A binder for the DUF3572 family protein, a bacterial target, has to cover a chemically mixed, largely helical surface. Aliphatic side chains, which favor burial, lie there alongside threonines and charged groups, which are costly to remove from water unless they find a polar partner. The designs described here explored how a 126-residue nanobody (VHH) might meet both demands.

Target sequence, possibly one domain of the protein: MMKKSPPISTDTARDIAISALTFLTVDEARLSRFLDVTGWTPATLVSPESRETILITALDHLMGAEDLLLTFAAAHGLDPEDVALAHRAVQGIGGFAGDTGG

Starting nanobody sequence: EVQLVESGGGLVQAGDSLRLSCTASGRTSGILSTAWFRQAPGKEREFVSVIYRNLGVTDYADSVRGRFSISADSAKNTVYLQMNSLKPEDTAVYYCAVSRLFGIDLYRRPEGYDHWGQGTQVTVSS

Computed backbone of the complex, before any changes:
Amino acid sequence: MMKKSPPISTDTARDIAISALTFLTVDEARLSRFLDVTGWTPATLVSPESRETILITALDHLMGAEDLLLTFAAAHGLDPEDVALAHRAVQGIGGFAGDTGG
Amino acid sequence: EVQLVESGGGLVQAGDSLRLSCTASGRTSGILSTAWFRQAPGKEREFVSVIYRNLGVTDYADSVRGRFSISADSAKNTVYLQMNSLKPEDTAVYYCAVSRLFGIDLYRRPEGYDHWGQGTQVTVSS
Repeated sequence: MMKKSPPISTDTARDIAISALTFLTVDEARLSRFLDVTGWTPATLVSPESRETILITALDHLMGAEDLLLTFAAAHGLDPEDVALAHRAVQGIGGFAGDTGG
Repeated sequence: EVQLVESGGGLVQAGDSLRLSCTASGRTSGILSTAWFRQAPGKEREFVSVIYRNLGVTDYADSVRGRFSISADSAKNTVYLQMNSLKPEDTAVYYCAVSRLFGIDLYRRPEGYDHWGQGTQVTVSS
């Protein structure tokens, strides 16, 4: 029972994180809430320099807001645990290297 | 399925202005970004401009910055490219493209876009 499955792949985790960022930005109310909480600007969201940090931040935001997490997961055919796995993977916990440039 | 129709192309003289339109129909919800690319004969598609409507962010290729302006009319599902001070080197087929995914690294590259229009010819004579 304690057999550890490998974490999701870094590609899958990045795809989930990109979907999370898209989910937060296509809706005006979700975008406003995200920017207010994080202090980020719209220009920062598209900057290559912020790339890895913004993916982590998008998943952080979902994990801290149950309403958003459940809505996102349902809309994308995911369990909330899948989102949590992606969150850990983008932070480098599951072997996701190089996430320090942010 | 979303469908994109470009219009407004034509033959103009160097120094003239032209406005292109990209009208989206069908499944238009969830479009995050709209971009213009252009392709001259024998060349690869080249980034021209992008707009992220909800973010209020725009960007331009260096070759057109200060001459071209991108804007959106959300009520009409239309994105415009205003092209001023046209030069013969602006001659190309102009394509609009949209993405529903946040393409952090890819918005200047054709691979960042899911759907494309059929293109409109712009010809600038000297």

All structures and changes in binding were computed, and none was measured. Residues are numbered sequentially along each chain rather than by an antibody convention.

In the starting model, the binder's CDR1 placed L32 against the target's T25 and V26. CDR2 contributed Y52, N54, L55 and V57, which reached the same helix and the target's L31, P42 and V46. CDR3 supplied F102, I104 and D105, spanning the target from L21 to R51. Each design was made from the running best, initially this starting nanobody, and compared with it.

## Design 1: N54V

The N54V variant's predicted affinity was about the same as that of the running best. The binder's N54 had hydrogen-bonded to the target backbone at T25 and V26, whereas valine packed against the target's V26, E28 and L31. Elsewhere, the binder's L55 gained the target's P42, and its I104 lost the target's L55. New packing may have offset the lost hydrogen bonds. The edit was not kept.

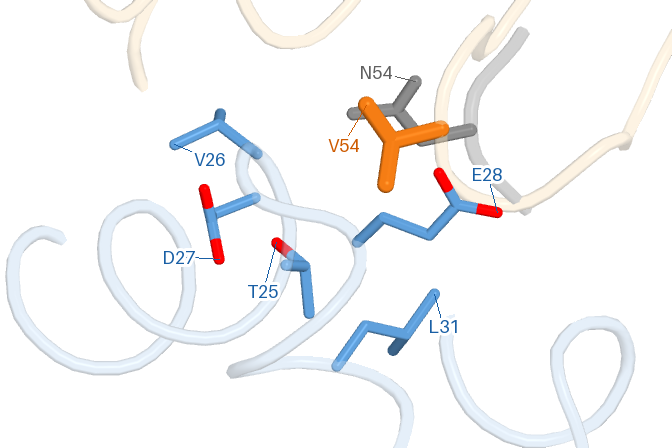
N54V beside target T25, V26, E28 and L31, with the old side chain gray, the new one orange and the target's residues blue. In every panel, a dashed line is a polar contact in that particular model; the text goes by what most predictions agree on, which may be fewer bonds.

## Design 2: D105E

With D105E, modelled binding held steady. Aspartate and glutamate in this CDR3 position both packed against the target's R51 and formed a salt bridge with it. The flexible arginine could presumably accommodate either length of acid. The running best was unchanged.

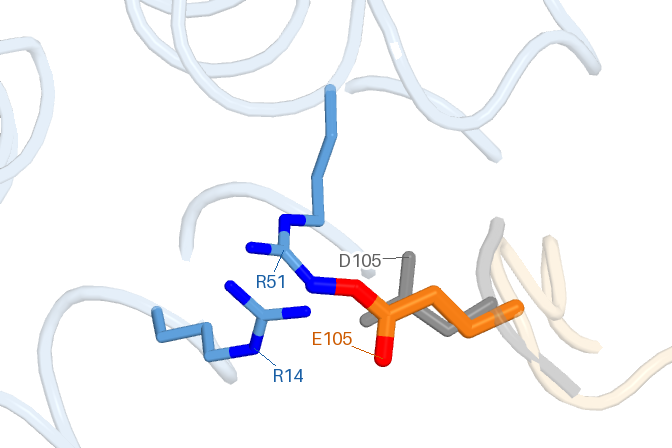
D105E with target R14 and R51.

## Design 3: Y52W+L101R+D105E

The set Y52W+L101R+D105E outperformed the running best in predicted binding. Tryptophan packed on the target's V46, as tyrosine had, and E105 preserved the salt bridge to the target's R51. The binder's L101 had grazed the target's I18, S19 and T22, while arginine brushed only T22.

These contacts did not explain the gain. Since D105E alone had been neutral, the broader ring at 52 or the more polar residue at 101 may have helped, but neither was isolated. All three edits were carried forward.

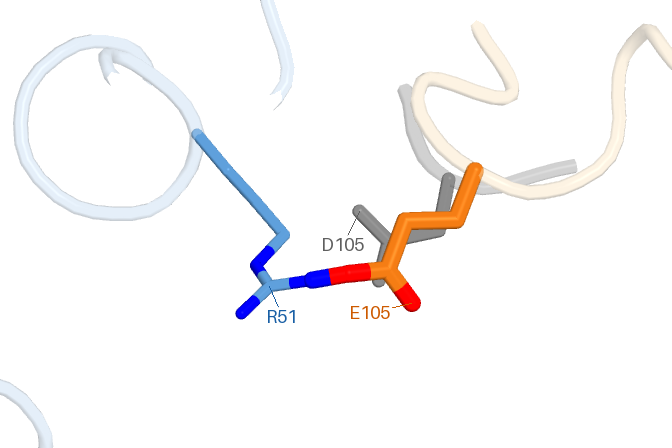
The D105E edit beside target R51.

## Design 4: L32I

Following L32I, the target was predicted to be bound about as well as by the running best. The binder's leucine had rested on the target's T25 and V26, and isoleucine rested on T22 and V26. Moving the side-chain branch apparently exchanged one threonine contact for a comparable one. Leucine was retained.

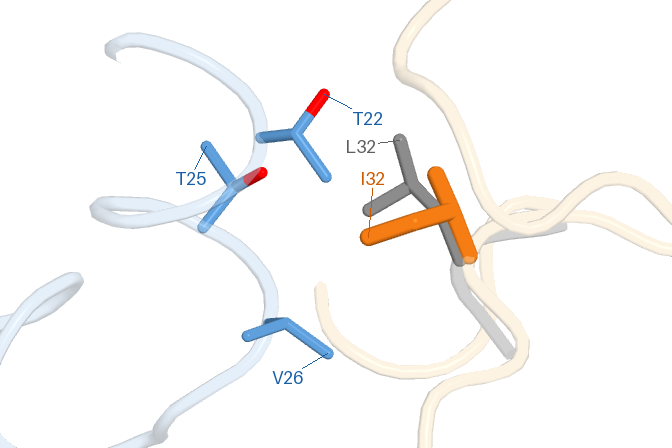
L32I with target T22, T25 and V26.

## Design 5: V57Y

In the model, V57Y appeared to leave the nanobody worse at binding. Valine had packed on the target's P42 alone, while tyrosine also reached A43 and V46. Wider contact therefore did not ensure a better fit, perhaps because the ring crowded a region already served by the binder's W52 and F102. The edit was discarded.

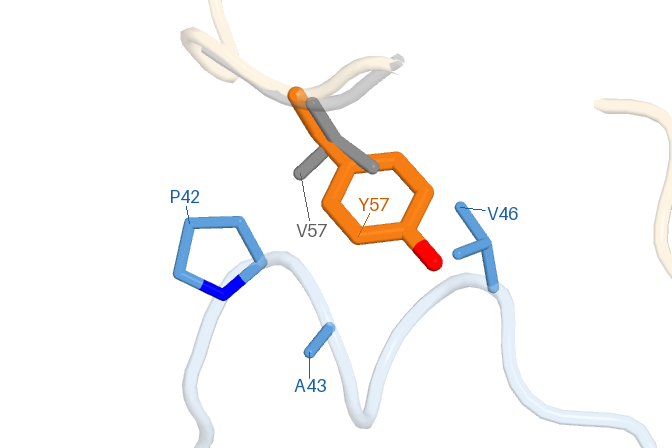
V57Y with target P42, A43 and V46.

## Design 6: E105D

When E105D was made, predicted recognition of the target continued essentially unaltered. The shorter acid kept both the packing and the salt bridge with the target's R51. This reversal agreed with design 2 and suggested that glutamate had contributed little to the gain in design 3. E105 stayed.

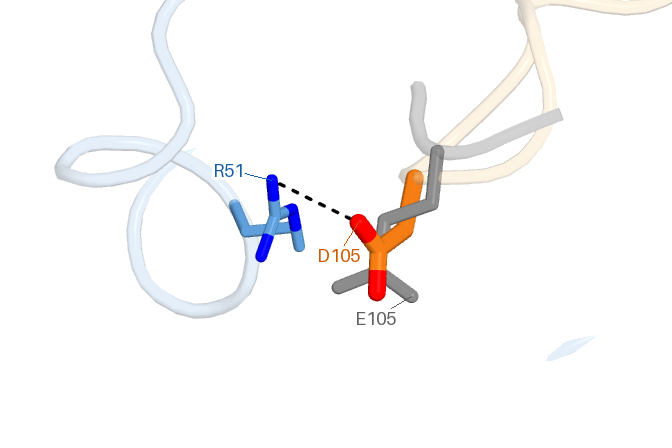
E105D beside target R51.

## Design 7: W52Y+R100E+R101S

The computed affinity of the W52Y+R100E+R101S variant was lower than that of the running best. Tyrosine still packed on the target's V46, and binder positions 100 and 101 only skimmed the target's T22, before and after. The binder's F102 even gained packing on T22, and its E105 a salt bridge to the target's R14.

The contacts left the decline unexplained. The smaller ring or the loss of positive charge from CDR3 could have been responsible, and the set was dropped.

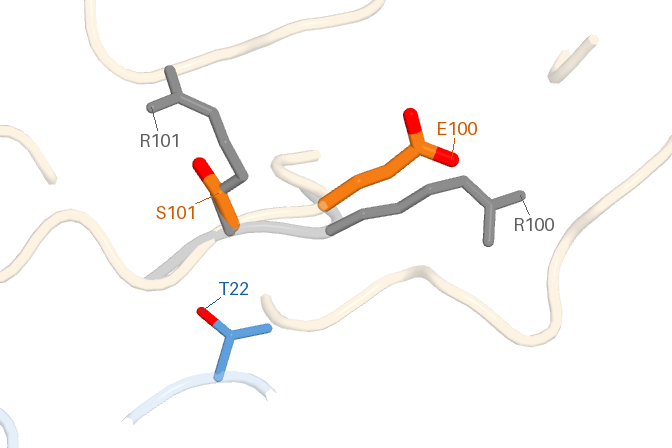
R100E and R101S near target T22.

## Design 8: F102Y

With F102Y, modelled binding fell sharply. The binder's F102 had packed among the target's L21, T25, L45 and V46, with a hydrogen bond from its backbone to T22. Tyrosine packed on T22 but lost that bond and the V46 contact, and the binder's L32 lost the target's T25. The added hydroxyl probably could not fit this mostly nonpolar pocket without displacing the ring. Phenylalanine was retained.

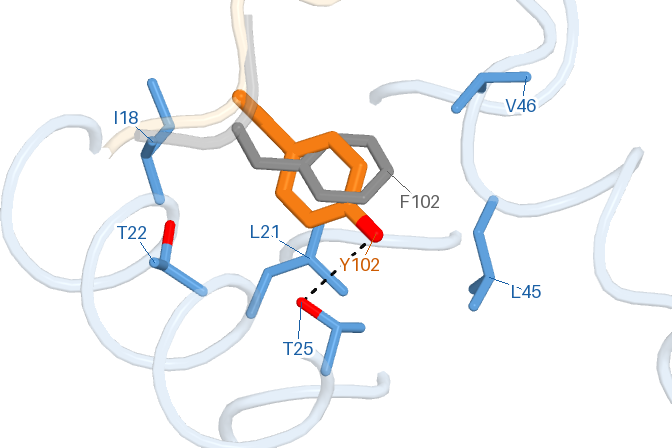
F102Y with target I18, L21, T22, T25, L45 and V46.

## Design 9: L32R

L32R fell far short of the running best in predicted binding. Leucine had covered the target's T25 and V26, but the arginine variant yielded no reliable bound structure, so its contacts could not be described. A long, charged side chain was plausibly ill suited to a patch that had accepted both leucine and isoleucine. The edit was rejected.

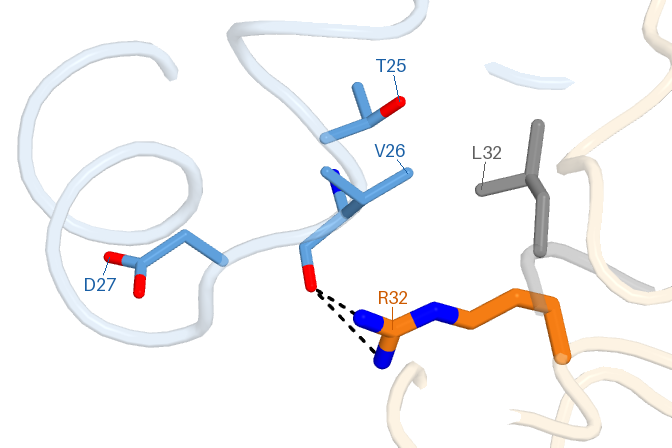
L32R with target T25, V26 and D27.

## Design 10: N54G+R101L+I104V

Following N54G+R101L+I104V, the target was expected to be bound far more weakly than by the running best. The complex could not be modelled with confidence. The edits removed the binder's N54 side chain, hydrogen-bonded to the target backbone, replaced R101 at the margin of the target's T22, and shortened I104, which had packed on the target's R51.

Unlike valine in design 1, glycine offered no side chain for compensating packing, although no single edit could be blamed. None was kept.

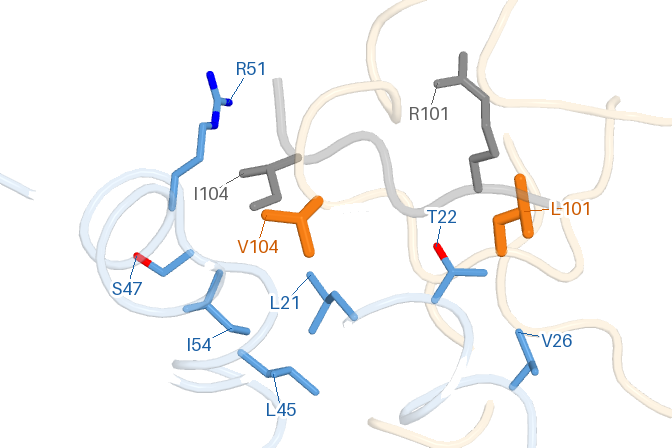
I104V and R101L with target L21, T22, L45 and R51 among the residues drawn.

## Design 11: G30V+L55Q+R100H

In the model, G30V+L55Q+R100H left the nanobody much worse at binding. Again, no dependable placement emerged. The binder's G30 and R100 had only brushed the target's V26 and T22, respectively, while its L55 had packed on the target's L31 and L45. A polar amide against two leucines was a plausible liability, but replacing glycine could also have strained CDR1. The set was discarded.

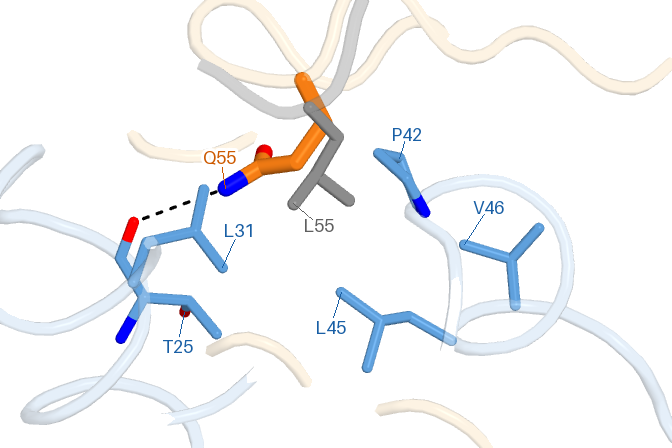
L55Q with target T25, L31, P42, L45 and V46.

## Design 12: E105Q

When E105Q was made, predicted recognition deteriorated. Glutamine still packed against the target's R51 but could not form the salt bridge. Because it is nearly the same size as glutamate, and aspartate had served equally well, the comparison pointed to negative charge as the useful property here. E105 remained.

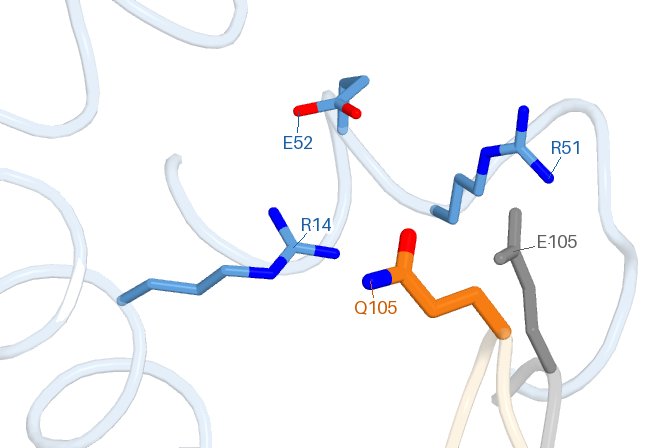
E105Q with target R14, R51 and E52.

## Design 13: F102H

The F102H variant's predicted affinity was lower than that of the running best. Histidine kept the packing on the target's L21 and V46 and the backbone hydrogen bond to T22. It exchanged packing on T25 and L45 for a hydrogen bond to the L45 backbone, while the binder's N54 lost its bond to the target's T25.

As with tyrosine, a more polar ring seemed a poorer match for the pocket, even with a new hydrogen bond. The edit was not adopted.

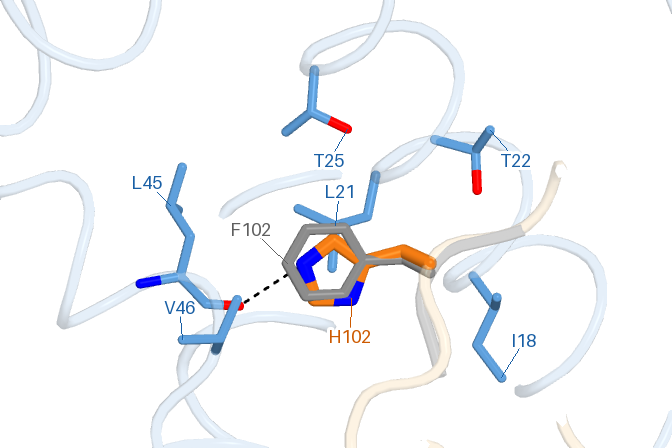
F102H with target I18, L21, T22, T25, L45 and V46.

## Design 14: W52F

With W52F, modelled binding dropped. Both rings packed on the target's V46, so the identity of the partner did not account for the difference. The larger indole may have covered the valine more fully or supported neighboring binder residues. This reading was consistent with designs 3 and 7, and tryptophan was retained.

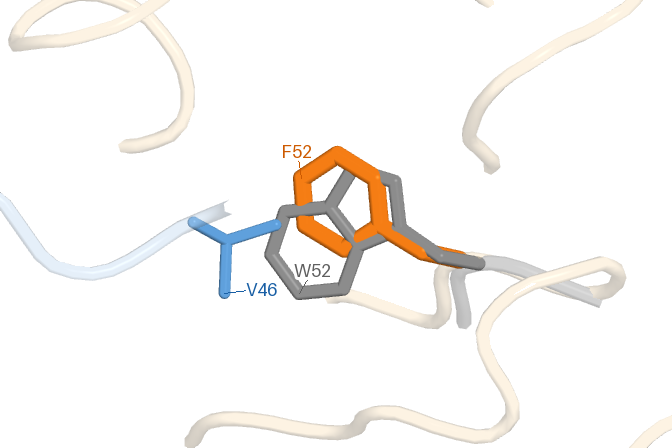
W52F beside target V46.

## Design 15: G103D

G103D surpassed the running best in predicted binding. The binder's glycine had made no persistent contact, whereas aspartate formed a salt bridge with the target's R14 and packed on I18. The neighboring binder residue I104 also gained the target's V46. The edit seemed to extend the interface along the target helix and may have steadied CDR3. It was carried forward.

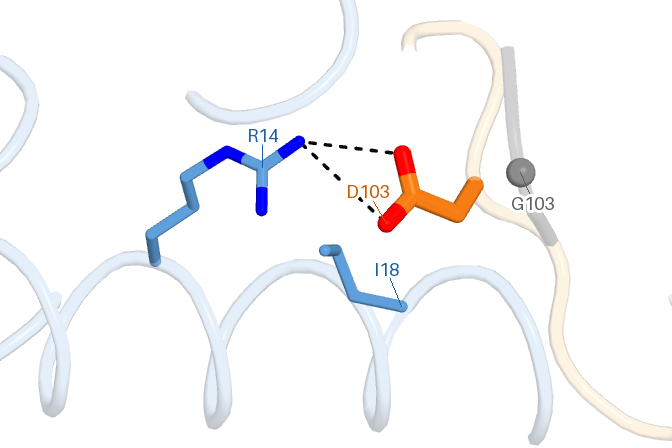
G103D with target R14 and I18.

## Design 16: L32I

Following L32I, the target was predicted to be bound better than by the running best. Leucine had by then been touching the target's T22, T25 and V26, and isoleucine kept only T22 and V26, so the contacts offered no clear reason.

The same edit had been neutral in design 4, before G103D. Its value may have depended on the altered CDR3, though variation between predictions could not be excluded. The edit was kept.

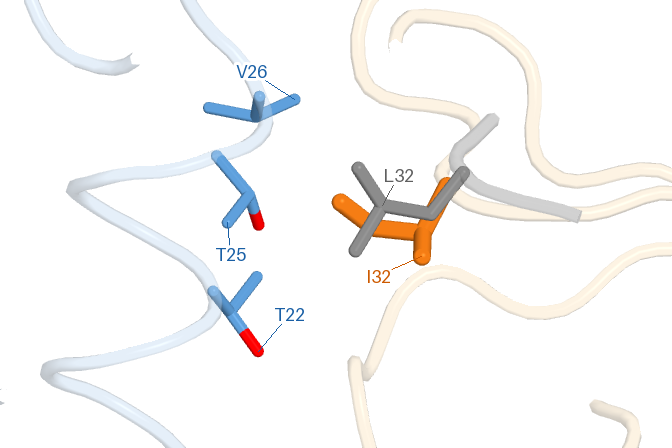
L32I with target T22, T25 and V26.

## The resulting nanobody

The best design overall carried L32I+Y52W+L101R+G103D+D105E. Its predicted binding was far better than that of the starting nanobody, and its interface was modelled with confidence.

Final sequence: EVQLVESGGGLVQAGDSLRLSCTASGRTSGIISTAWFRQAPGKEREFVSVIWRNLGVTDYADSVRGRFSISADSAKNTVYLQMNSLKPEDTAVYYCAVSRRFDIELYRRPEGYDHWGQGTQVTVSS

In this model, the binder's R101 formed a salt bridge with the target's D15 and packed on I18. The binder's D103 still touched I18, but its bridge to R14 was absent, making that pairing an uncertain explanation for design 15. The binder's E105 held the target's R51, despite lying near the like-charged E52.

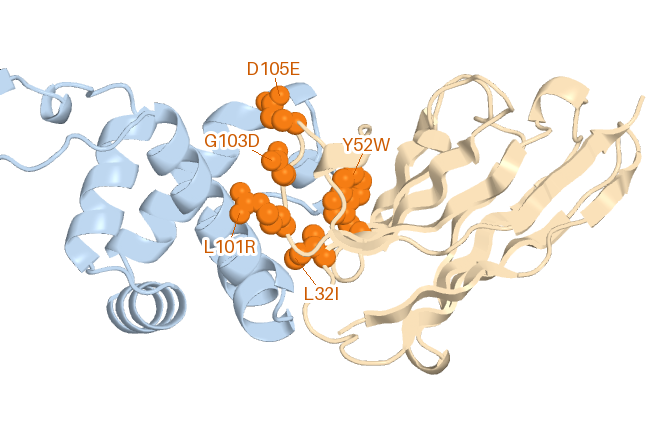
The final complex, with the target pale blue, the binder pale orange and the side chains that differ from the start as orange spheres.

## What the target wanted from a binder

The predictions favored a nonpolar center. Binder position 102 was best served by phenylalanine among the target's L21, T25, L45 and V46. Around it, they favored tryptophan at 52 against V46, an aliphatic residue at 32 (finally isoleucine) against T22 and V26, and compact valine at 57 against P42. Position 54 accepted either hydrogen-bonding asparagine or close-packing valine. The binder's L55 and I104 also supplied packing, but were changed only alongside other edits.

At the margin, the predictions favored an acid of either length at binder position 105, facing the target's R51, and aspartate at 103, near R14 and I18. Arginine at 101 complemented the target's D15, although its contribution was never isolated. The features to avoid, on these predictions, were a polar ring at 102, arginine at 32, phenylalanine in place of tryptophan at 52, a bulky tyrosine at 57 and loss of the negative charge at 105.